# Tuning a nanobody against an Enterobacter antitoxin

The starting design is a nanobody that sits against the Xre/MbcA/ParS toxin-binding domain-containing antitoxin protein of Enterobacter, using both its binding loops (CDRs) and its framework. All structures and binding outcomes here are computed rather than measured.

Target: TQPATGETYPKSDLFNKAQRVTNAAMLLFGGRKQDALNWLNMPVKGLGNVASVSLLTTEDGVQAVIDLIGQLEYGVFS

Starting design: DVQLQASGGGSVQAGGSLRLSCVASQNIFNSHAVGWYRQVPGSQRERVALIMGGSIGYAGSVEGRFTISRDNAKNSIYLQMNNLKPEDSAVYYCRALDDRDYWGQGTQVTVSS

The predicted pose of the binder on its target:
């Protein structure tokens, strides 16, 4: 008999978006996840006074948070 | 207009210590992110230490050796740098980032071997 086809479906896009952003934010805090999560839940004026976590429902929102993390990591803005 | 004034740089032998200071002309060190960056000529500025929402993020290369602190009563932040290495040589800049992005003029740190 042939085995039934079992395919593992990918995690939801929202879960994947949250993981990407959390991993990026952890770099700001030496890999400490709780500090990164605390930061992601703070309102940020540069994001329109919302917490970063609230933007993770769209790819544009994810990119805005990742851009902010880059701005914090590198001081290129002169 | 807000001014950030960095000071405390200088020359020191490897293993030595320096303390950097940054004084603001107004109370801005309650901003979302405040701290220190450094730049070697030809490279982009990189984070050394940032205070972000009550937590602190250090670059891995300085963790355990550098300590950032803040004194809001004096409109100041500080960077205590211990066990300095030649690779720590750079211009150090203080920054306050919220809805506006403020930078100090920089202070040179030179560590000789």
């Amino acid at each position: 008999t042939q085995p039934a086809t079992g395919e593992t479906y990918p995690k939801s896009d929202l879960f994947n978006k949250a993981q990407r952003v959390t991993n990026a934010a952890m770099l700001l805090f030496g890999g400490r996840k709780q500090d990164a999560l605390n930061w992601l839940n703070m309102p940020v004026k540069g994001l329109g006074n919302v917490a970063s976590v609230s933007l993770l429902t769209t790819e544009d929102g994810v990119q805005a948070v990742i851009d902010l993390i880059g701005q914090l990591e590198y001081g290129v803005f002169s | 207009d807000v001014q950030l004034q960095a000071s405390g740089g200088g020359s020191v032998q490897a293993g030595g210590s320096l303390r950097l200071s940054c004084v603001a002309s107004q109370n801005i060190f309650n901003s979302h992110a405040v701290g220190w960056y450094r730049q070697v000529p030809g490279s982009q500025r990189e984070r050394v230490a940032l205070i972000m929402g009550g937590s602190i993020g250090y670059a891995g290369s300085v963790e355990g050796r550098f300590t950032i602190s803040r004194d809001n009563a004096k409109n100041s932040i500080y960077l205590q740098m211990n066990n300095l290495k030649p690779e720590d040589s750079a211009v150090y800049y203080c920054r306050a980032l919220d809805d506006r992005d403020y930078w100090g003029q920089g202070t040179q740190v030179t560590v000789s071997s």

Numbering runs sequentially along each chain. The binder's framework meets target residues Leu72 to Gly75, and its Arg47 forms a salt bridge with Glu73. CDR2 covers the target's Leu28 and Phe29, CDR1 lies against Trp39, Met42 and Val44, and CDR3 reaches Lys45 and Gln71.

Every substitution is in the binder, and each variant is built on and compared with the best design so far.

## 1. Gly53Thr + Tyr58Leu

In CDR2, Gly53 grazes the target's Met42 and Tyr58 grazes its Leu28. Does Gly53Thr + Tyr58Leu reduce the binder's hold?

Yes, the predicted hold is reduced. Thr53 packs against Met42, Leu58 remains marginal, and binder Glu46 gains contact with target Tyr74. These contacts do not explain the loss.

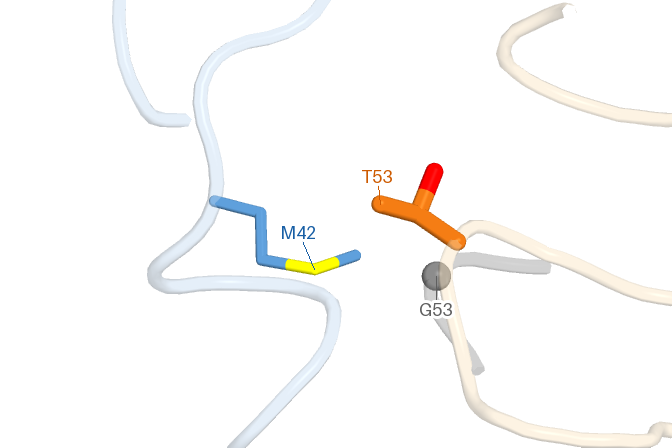
Gly53Thr beside target Met42, with the old side chain gray, the new one orange and target residues blue. These views use one predicted model apiece and draw its polar contacts as dashes; the text follows the consensus of the predictions, so the two can differ.

## 2. Met52Tyr + Asp98Met

CDR2's Met52 nestles against target Leu28, Phe29 and Trp39, while CDR3's Asp98 touches target Lys45. How does Met52Tyr + Asp98Met affect binding?

Predicted binding is impaired, and no reliable pose emerges. A rigid ring may fit worse than flexible methionine, and a negative charge beside the lysine is also lost.

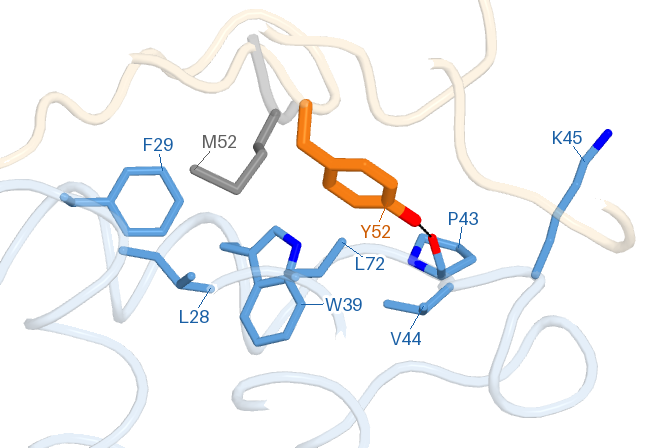
Met52Tyr among target residues including Leu28, Phe29 and Trp39.

## 3. Met52Trp + Ile56Asp

Met52 fills that hydrophobic patch, and CDR2's Ile56 hydrogen-bonds through its backbone to target Arg32. After Met52Trp + Ile56Asp, does the binder attach better?

No, it is predicted to attach far less well, and its placement is uncertain. Both aromatics tried at 52 accompany losses, which suggests limited room, though neither is tested alone.

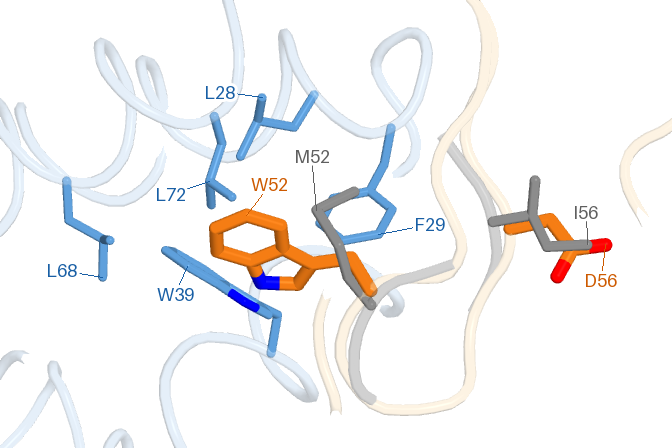
Met52Trp + Ile56Asp laid onto the earlier pose, near target Leu28, Phe29 and Trp39.

## 4. His32Leu + Asp99Tyr

CDR1's His32 hydrogen-bonds to target Trp39 and touches Met42 and Val44. CDR3's Asp99 rests against target Lys45. Would swapping in His32Leu + Asp99Tyr be an upgrade?

No, a predicted downgrade, without a trustworthy pose. Leucine's side chain cannot hydrogen-bond and tyrosine removes a charge near Lys45, so either could contribute.

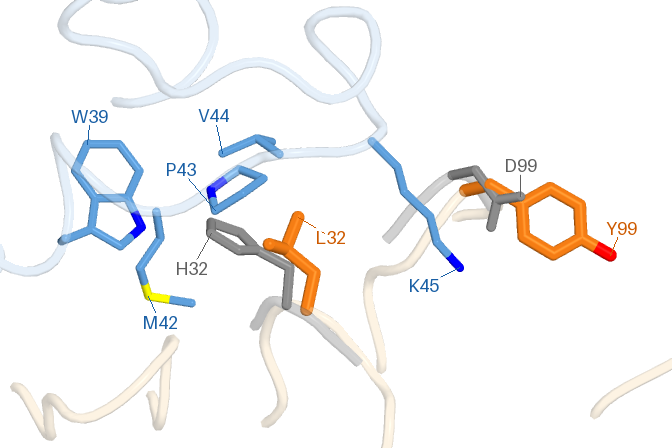
His32Leu + Asp99Tyr laid onto the earlier pose, near target Trp39, Met42, Val44 and Lys45.

## 5. Ile56Thr + Asp99Tyr

Ile56 holds target Arg32 through its backbone, and Asp99 borders target Lys45. Does Ile56Thr + Asp99Tyr loosen the hold?

Yes, the computed hold is looser. Thr56 keeps the backbone bond and Tyr99 still touches Lys45, so the lost negative charge is a plausible cause.

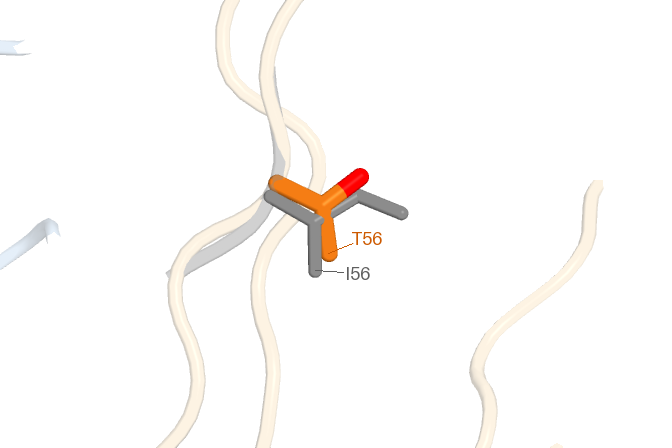
Ile56Thr, with no target residue close enough to be drawn.

## 6. Gly57Leu + Tyr58Arg

CDR2's Gly57 skims target Leu28 and Phe29, and Tyr58 skims Leu28. What is the outcome of Gly57Leu + Tyr58Arg?

Impaired binding is predicted. Leu57 packs against both residues, but Arg58 finds no steady partner. Binder Arg47 loses its hydrogen bond to target Leu27, and binder Glu63 its salt bridge to target Arg32. The added bulk may displace these neighbours.

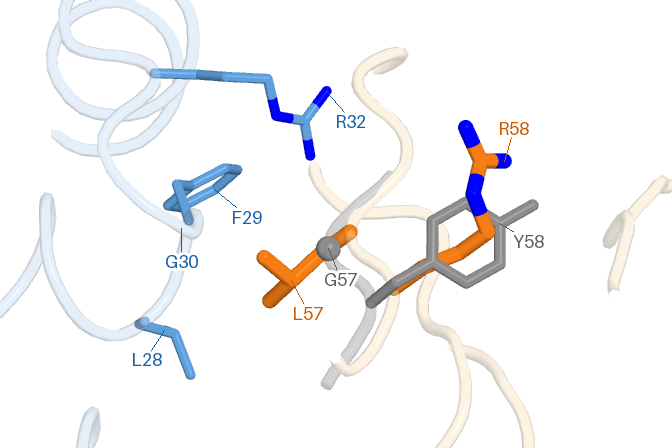
Gly57Leu + Tyr58Arg near target Leu28, Phe29 and Arg32.

## 7. Asn30Asp + His32Asp

In CDR1, Asn30 has no steady contact, while His32 lies against target Trp39, Met42 and Val44. Does the binder attach better after Asn30Asp + His32Asp?

Yes, it is predicted to attach far better, and both substitutions are carried forward. Asp30 forms a salt bridge with target Lys45. Asp32 packs against target Val44 and Lys45 and hydrogen-bonds to the backbone of Lys45 and Gly46. Carboxylates probably suit this loop because it offers both backbone NH groups and a positive charge.

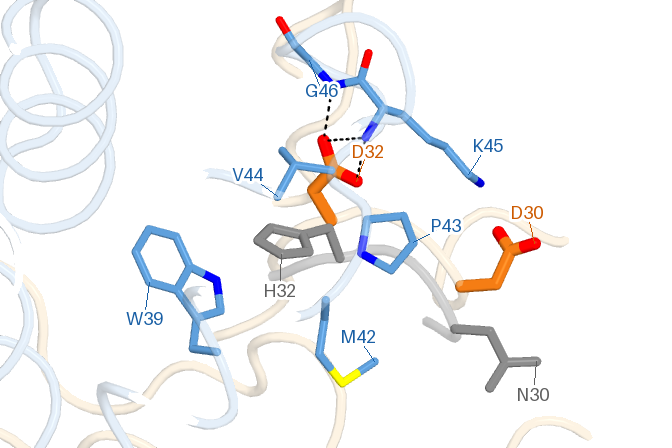
Asn30Asp + His32Asp beside target Val44, Lys45 and Gly46.

## 8. Asp32Leu + Asp99Tyr

Asp32 now grips the backbone of target Lys45 and Gly46, which Asp99 only brushes. Would Asp32Leu + Asp99Tyr be an upgrade?

No, a large predicted downgrade, with no dependable pose. Leucine resembles aspartate in size but cannot accept hydrogen bonds, which likely matters more than the peripheral change at 99.

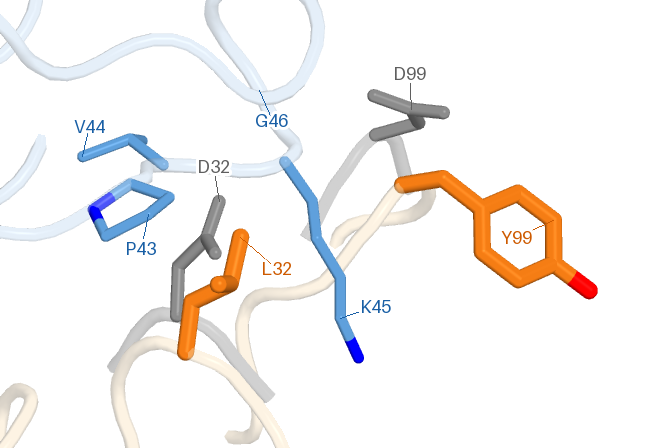
Asp32Leu + Asp99Tyr laid onto the earlier pose, near target Val44, Lys45 and Gly46.

## 9. Ser55Lys + Arg95Phe

CDR2's Ser55 touches target Phe29, and CDR3's Arg95 hydrogen-bonds to the backbone of target Gln71. Does Ser55Lys + Arg95Phe reduce the hold?

No, the predicted hold becomes firmer, and both substitutions are kept. Lys55 reaches target Phe29 and Asp35. Phe95 packs against target Phe77, as does binder Trp103, and binder Arg45 gains a hydrogen bond to target Gly75's backbone. The aromatic cluster may drive the gain, which comes despite Asp30 losing its salt bridge.

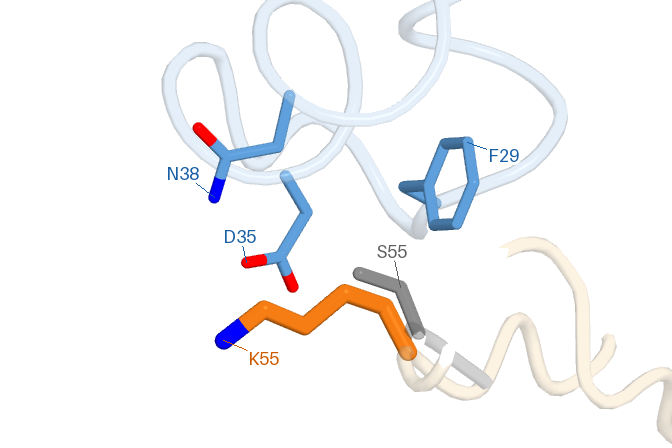
Ser55Lys near target Phe29, Asp35 and Asn38.

## 10. Ala33Lys + Lys55Phe

CDR1's Ala33 grazes target Leu72, and Lys55 lies along target Phe29 and Asp35. How does binding fare with Ala33Lys + Lys55Phe?

It is predicted to be greatly impaired, and the pose is unresolved. Lys33 would bring bulk and charge toward a hydrophobic surface, while Phe55 cannot complement the aspartate.

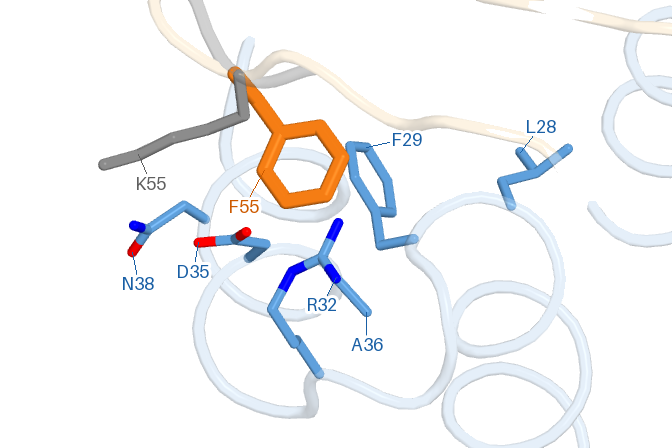
Lys55Phe laid onto the earlier pose, near target Phe29, Arg32 and Asp35.

## 11. Asp32Glu + Ile56Asn

Asp32 bonds to the backbone of target Lys45 and Gly46, and Ile56's backbone bonds to target Arg32. Does Asp32Glu + Ile56Asn make the binder attach better?

No, it is expected to attach about as before, so neither substitution is kept. Glu32 retains the Lys45 bond but not the Gly46 one, and Asn56 preserves the backbone link. A longer carboxylate appears to serve adequately.

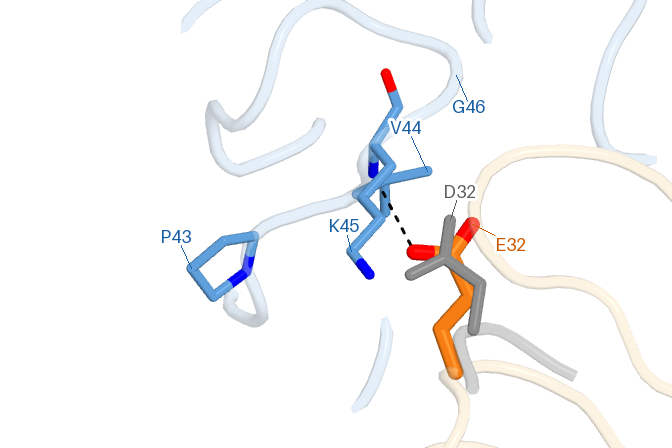
Asp32Glu beside target Val44, Lys45 and Gly46.

## 12. Ala33Met + Asp101Phe

Ala33 sits just within reach of target Leu72, and CDR3's Asp101 rests against target Phe77. Would Ala33Met + Asp101Phe be an upgrade?

No, a steep predicted downgrade, with no convincing pose. Both long side chains tried at 33 accompany large losses, hinting at crowding, although Phe101 could also be responsible here.

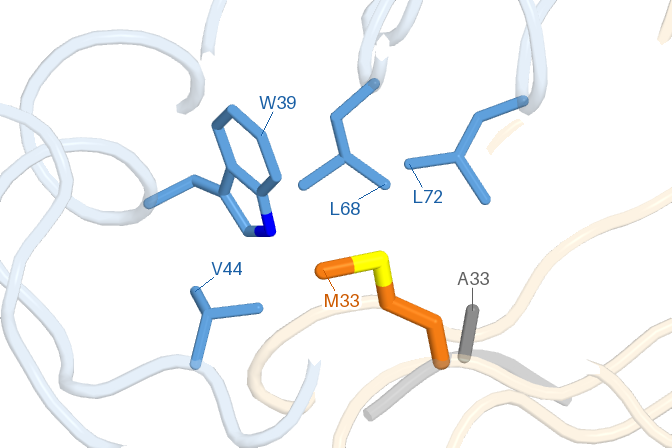
Ala33Met near target Trp39, Val44, Leu68 and Leu72.

## 13. Gly53Ile + Ile56Leu

Gly53 brushes target Trp39 and Met42, while Ile56 makes its backbone bond to target Arg32. Does Gly53Ile + Ile56Leu weaken the hold?

Yes, the modelled hold is weaker. Yet Ile53 packs against target Trp39, Met42 and Val44, Leu56 keeps the bond, and Lys55 gains a salt bridge to target Asp35. The contacts leave this unexplained, though the loop may need glycine's flexibility.

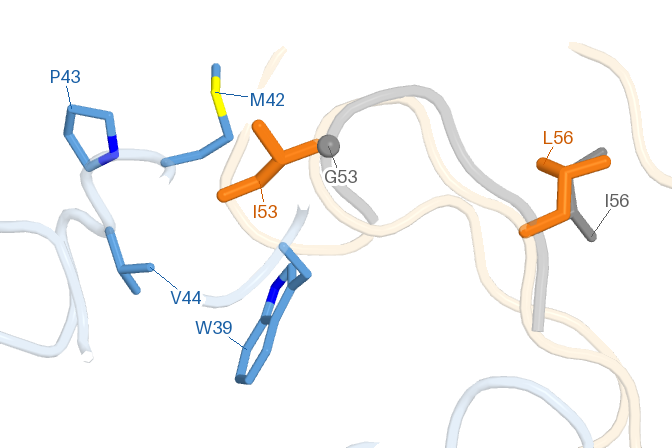
Gly53Ile + Ile56Leu with target Trp39, Met42 and Val44.

## 14. Leu50Asn + Leu97Ile

CDR2's Leu50 packs against target Leu72, and CDR3's Leu97 against target Phe77. What does Leu50Asn + Leu97Ile do to binding?

Predicted binding is greatly impaired. Ile97 still meets Phe77, but Asn50 leaves Leu72 and only grazes target Leu28. Binder Arg47 also loses its backbone bond to target Glu73. A polar residue in this hydrophobic spot is the likelier cause.

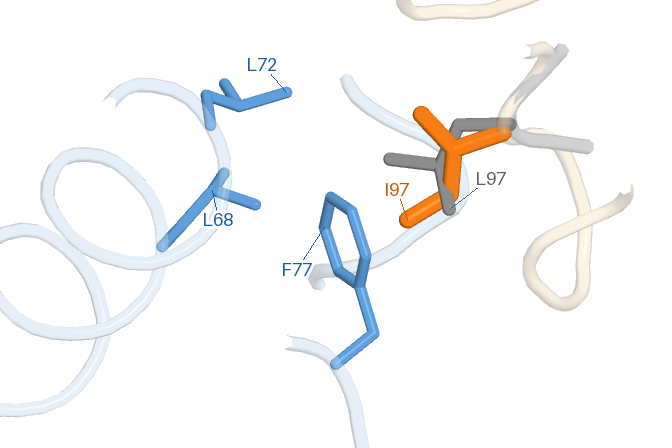
Leu97Ile near target Leu68, Leu72 and Phe77.

## 15. Asp32Ser + Gly53Tyr

Asp32 holds the target's Lys45 loop, and Gly53 skims its Trp39 and Met42. After Asp32Ser + Gly53Tyr, is attachment better?

No, predicted attachment is far worse. Tyr53 packs against Trp39 and Met42 and bonds to target Pro43's backbone, but Ser32 makes only glancing contacts. The new packing apparently cannot replace the carboxylate's hydrogen bonds.

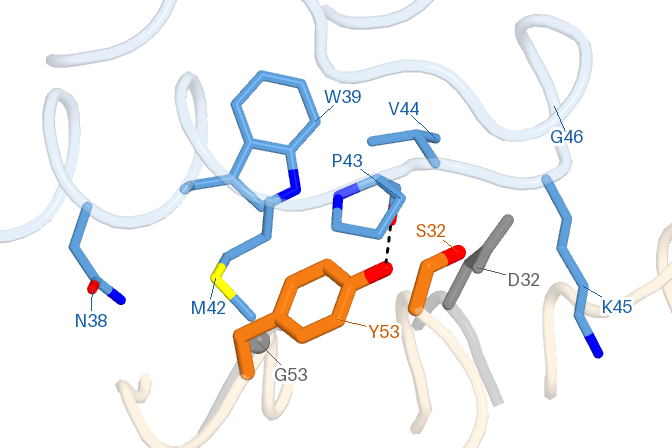
Asp32Ser + Gly53Tyr near target Trp39, Met42, Pro43 and Lys45.

## 16. Asp32Gly + Gly57Asn

Asp32 bonds to target Lys45 and Gly46, while Gly57 lies lightly over target Leu28 and Phe29. Would Asp32Gly + Gly57Asn be an upgrade?

No, a large computed downgrade. Gly32 merely brushes target Trp39. Asn57 bonds to Leu28's backbone, but binder Arg47 loses its bonds to target Leu27 and Leu28. Two anchors thus seem weakened at once.

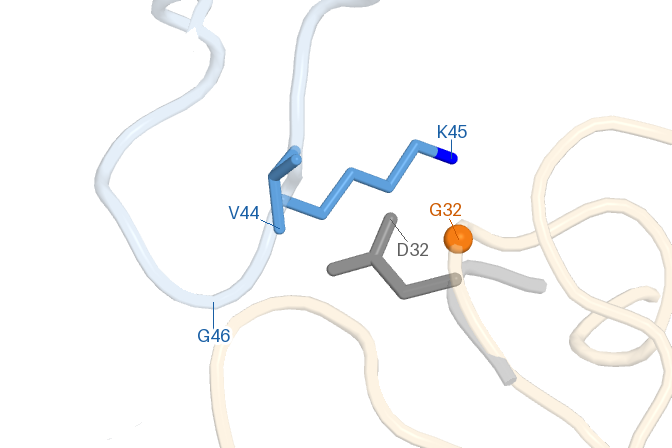
Asp32Gly beside target Val44, Lys45 and Gly46.

## 17. Asp32Ile + Phe95Arg

Asp32 engages the target's Lys45 loop, and Phe95 its Phe77. Does Asp32Ile + Phe95Arg reduce the hold?

Yes, the predicted hold is greatly reduced, and the binder adopts a different pose. Ile32 lands on target Arg20, Asn23, Ala24 and Ile66, while Arg95 grazes target Leu27. Removing both contacts probably leaves too little to secure the original placement.

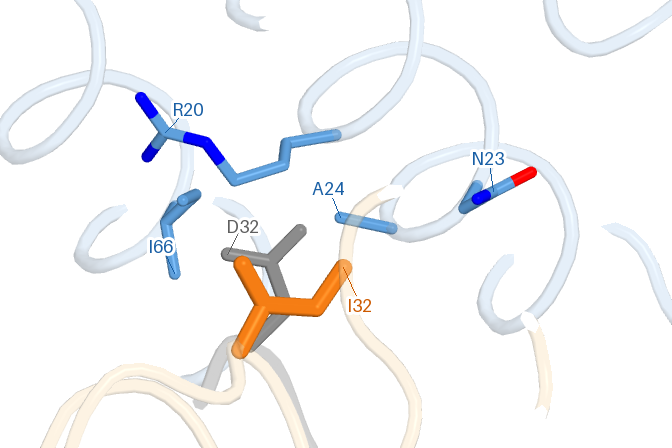
Asp32Ile near target Arg20, Asn23, Ala24 and Ile66, with the old binder laid onto the new pose.

## 18. Leu50Tyr + Tyr58Ile

Leu50 rests on target Leu72, and Tyr58 just reaches target Leu28. How does Leu50Tyr + Tyr58Ile turn out?

Binding is predicted to be severely impaired. Tyr50 bonds to Leu28's backbone and packs against target Phe29, while Ile58 has no stable contact. Binder Tyr37 stops packing against Leu72, and binder Arg47 loses hydrogen bonds to target Leu27 and Glu73. The larger ring may unseat the framework.

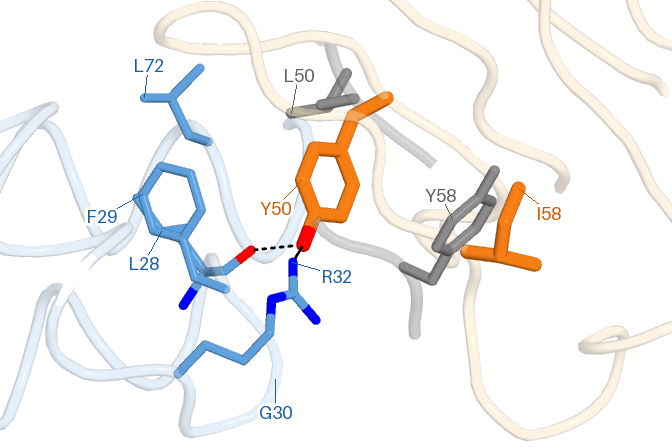
Leu50Tyr + Tyr58Ile near target Leu28, Phe29 and Leu72.

## 19. Gly57Ala + Phe95Pro

Gly57 skims target Leu28 and Phe29, and Phe95 packs against target Phe77. Does the binder attach better with Gly57Ala + Phe95Pro?

No, it is predicted to attach far less well, and no pose can be trusted. Proline removes the aromatic ring and may distort the base of CDR3, while even alanine could crowd position 57.

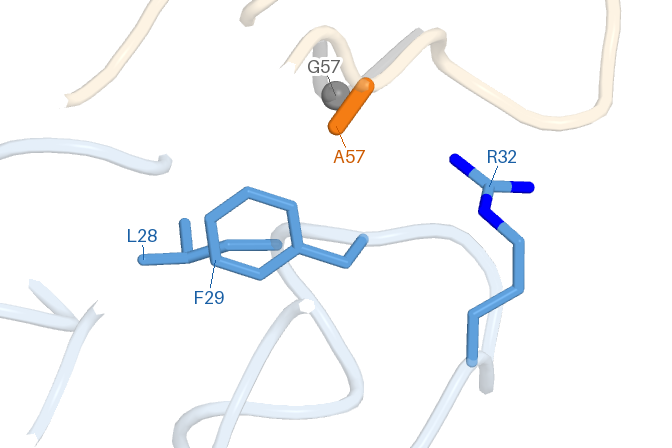
Gly57Ala laid onto the earlier pose, near target Leu28, Phe29 and Arg32.

## Which design comes out best?

Variant 9, which carries Asn30Asp + His32Asp + Ser55Lys + Arg95Phe, is predicted to bind far better than the start, and its interface is modelled with confidence.

Final design: DVQLQASGGGSVQAGGSLRLSCVASQNIFDSDAVGWYRQVPGSQRERVALIMGGKIGYAGSVEGRFTISRDNAKNSIYLQMNNLKPEDSAVYYCFALDDRDYWGQGTQVTVSS

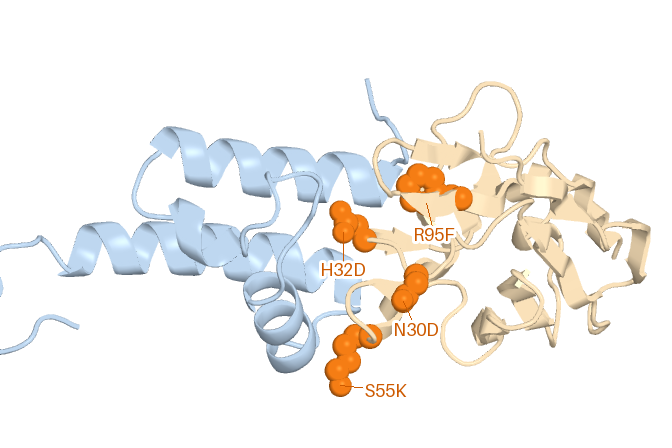
The final complex, with the target pale blue, the binder pale orange and side chains that differ from the start as orange spheres.

## What does this target want from a binder?

The predictions favor a carboxylate at binder position 32, facing the backbone of target Lys45 and Gly46, with Asp98 nearby to pair with the lysine. They also favor Phe95, Leu97 and Trp103 around target Phe77, Leu50 on target Leu72, flexible Met52 on target Leu28 and Phe29, and Lys55 near target Asp35.

The unchanged framework carries much of the modelled interface. Tyr37 meets target Leu72, Tyr74 and Gly75, Arg47 holds target Leu27, Leu28 and Glu73, and Glu63 pairs with target Arg32. Position 56 contributes through its backbone.

Because substitutions come in pairs, individual effects remain inferences. Still, the predictions argue against small neutral or hydrophobic residues at 32, long side chains at 33, asparagine or tyrosine at 50, aromatics at 52, and replacing Gly53 or Gly57. Above all, they disfavor new contacts that come at the expense of Asp32's or Arg47's hydrogen bonds.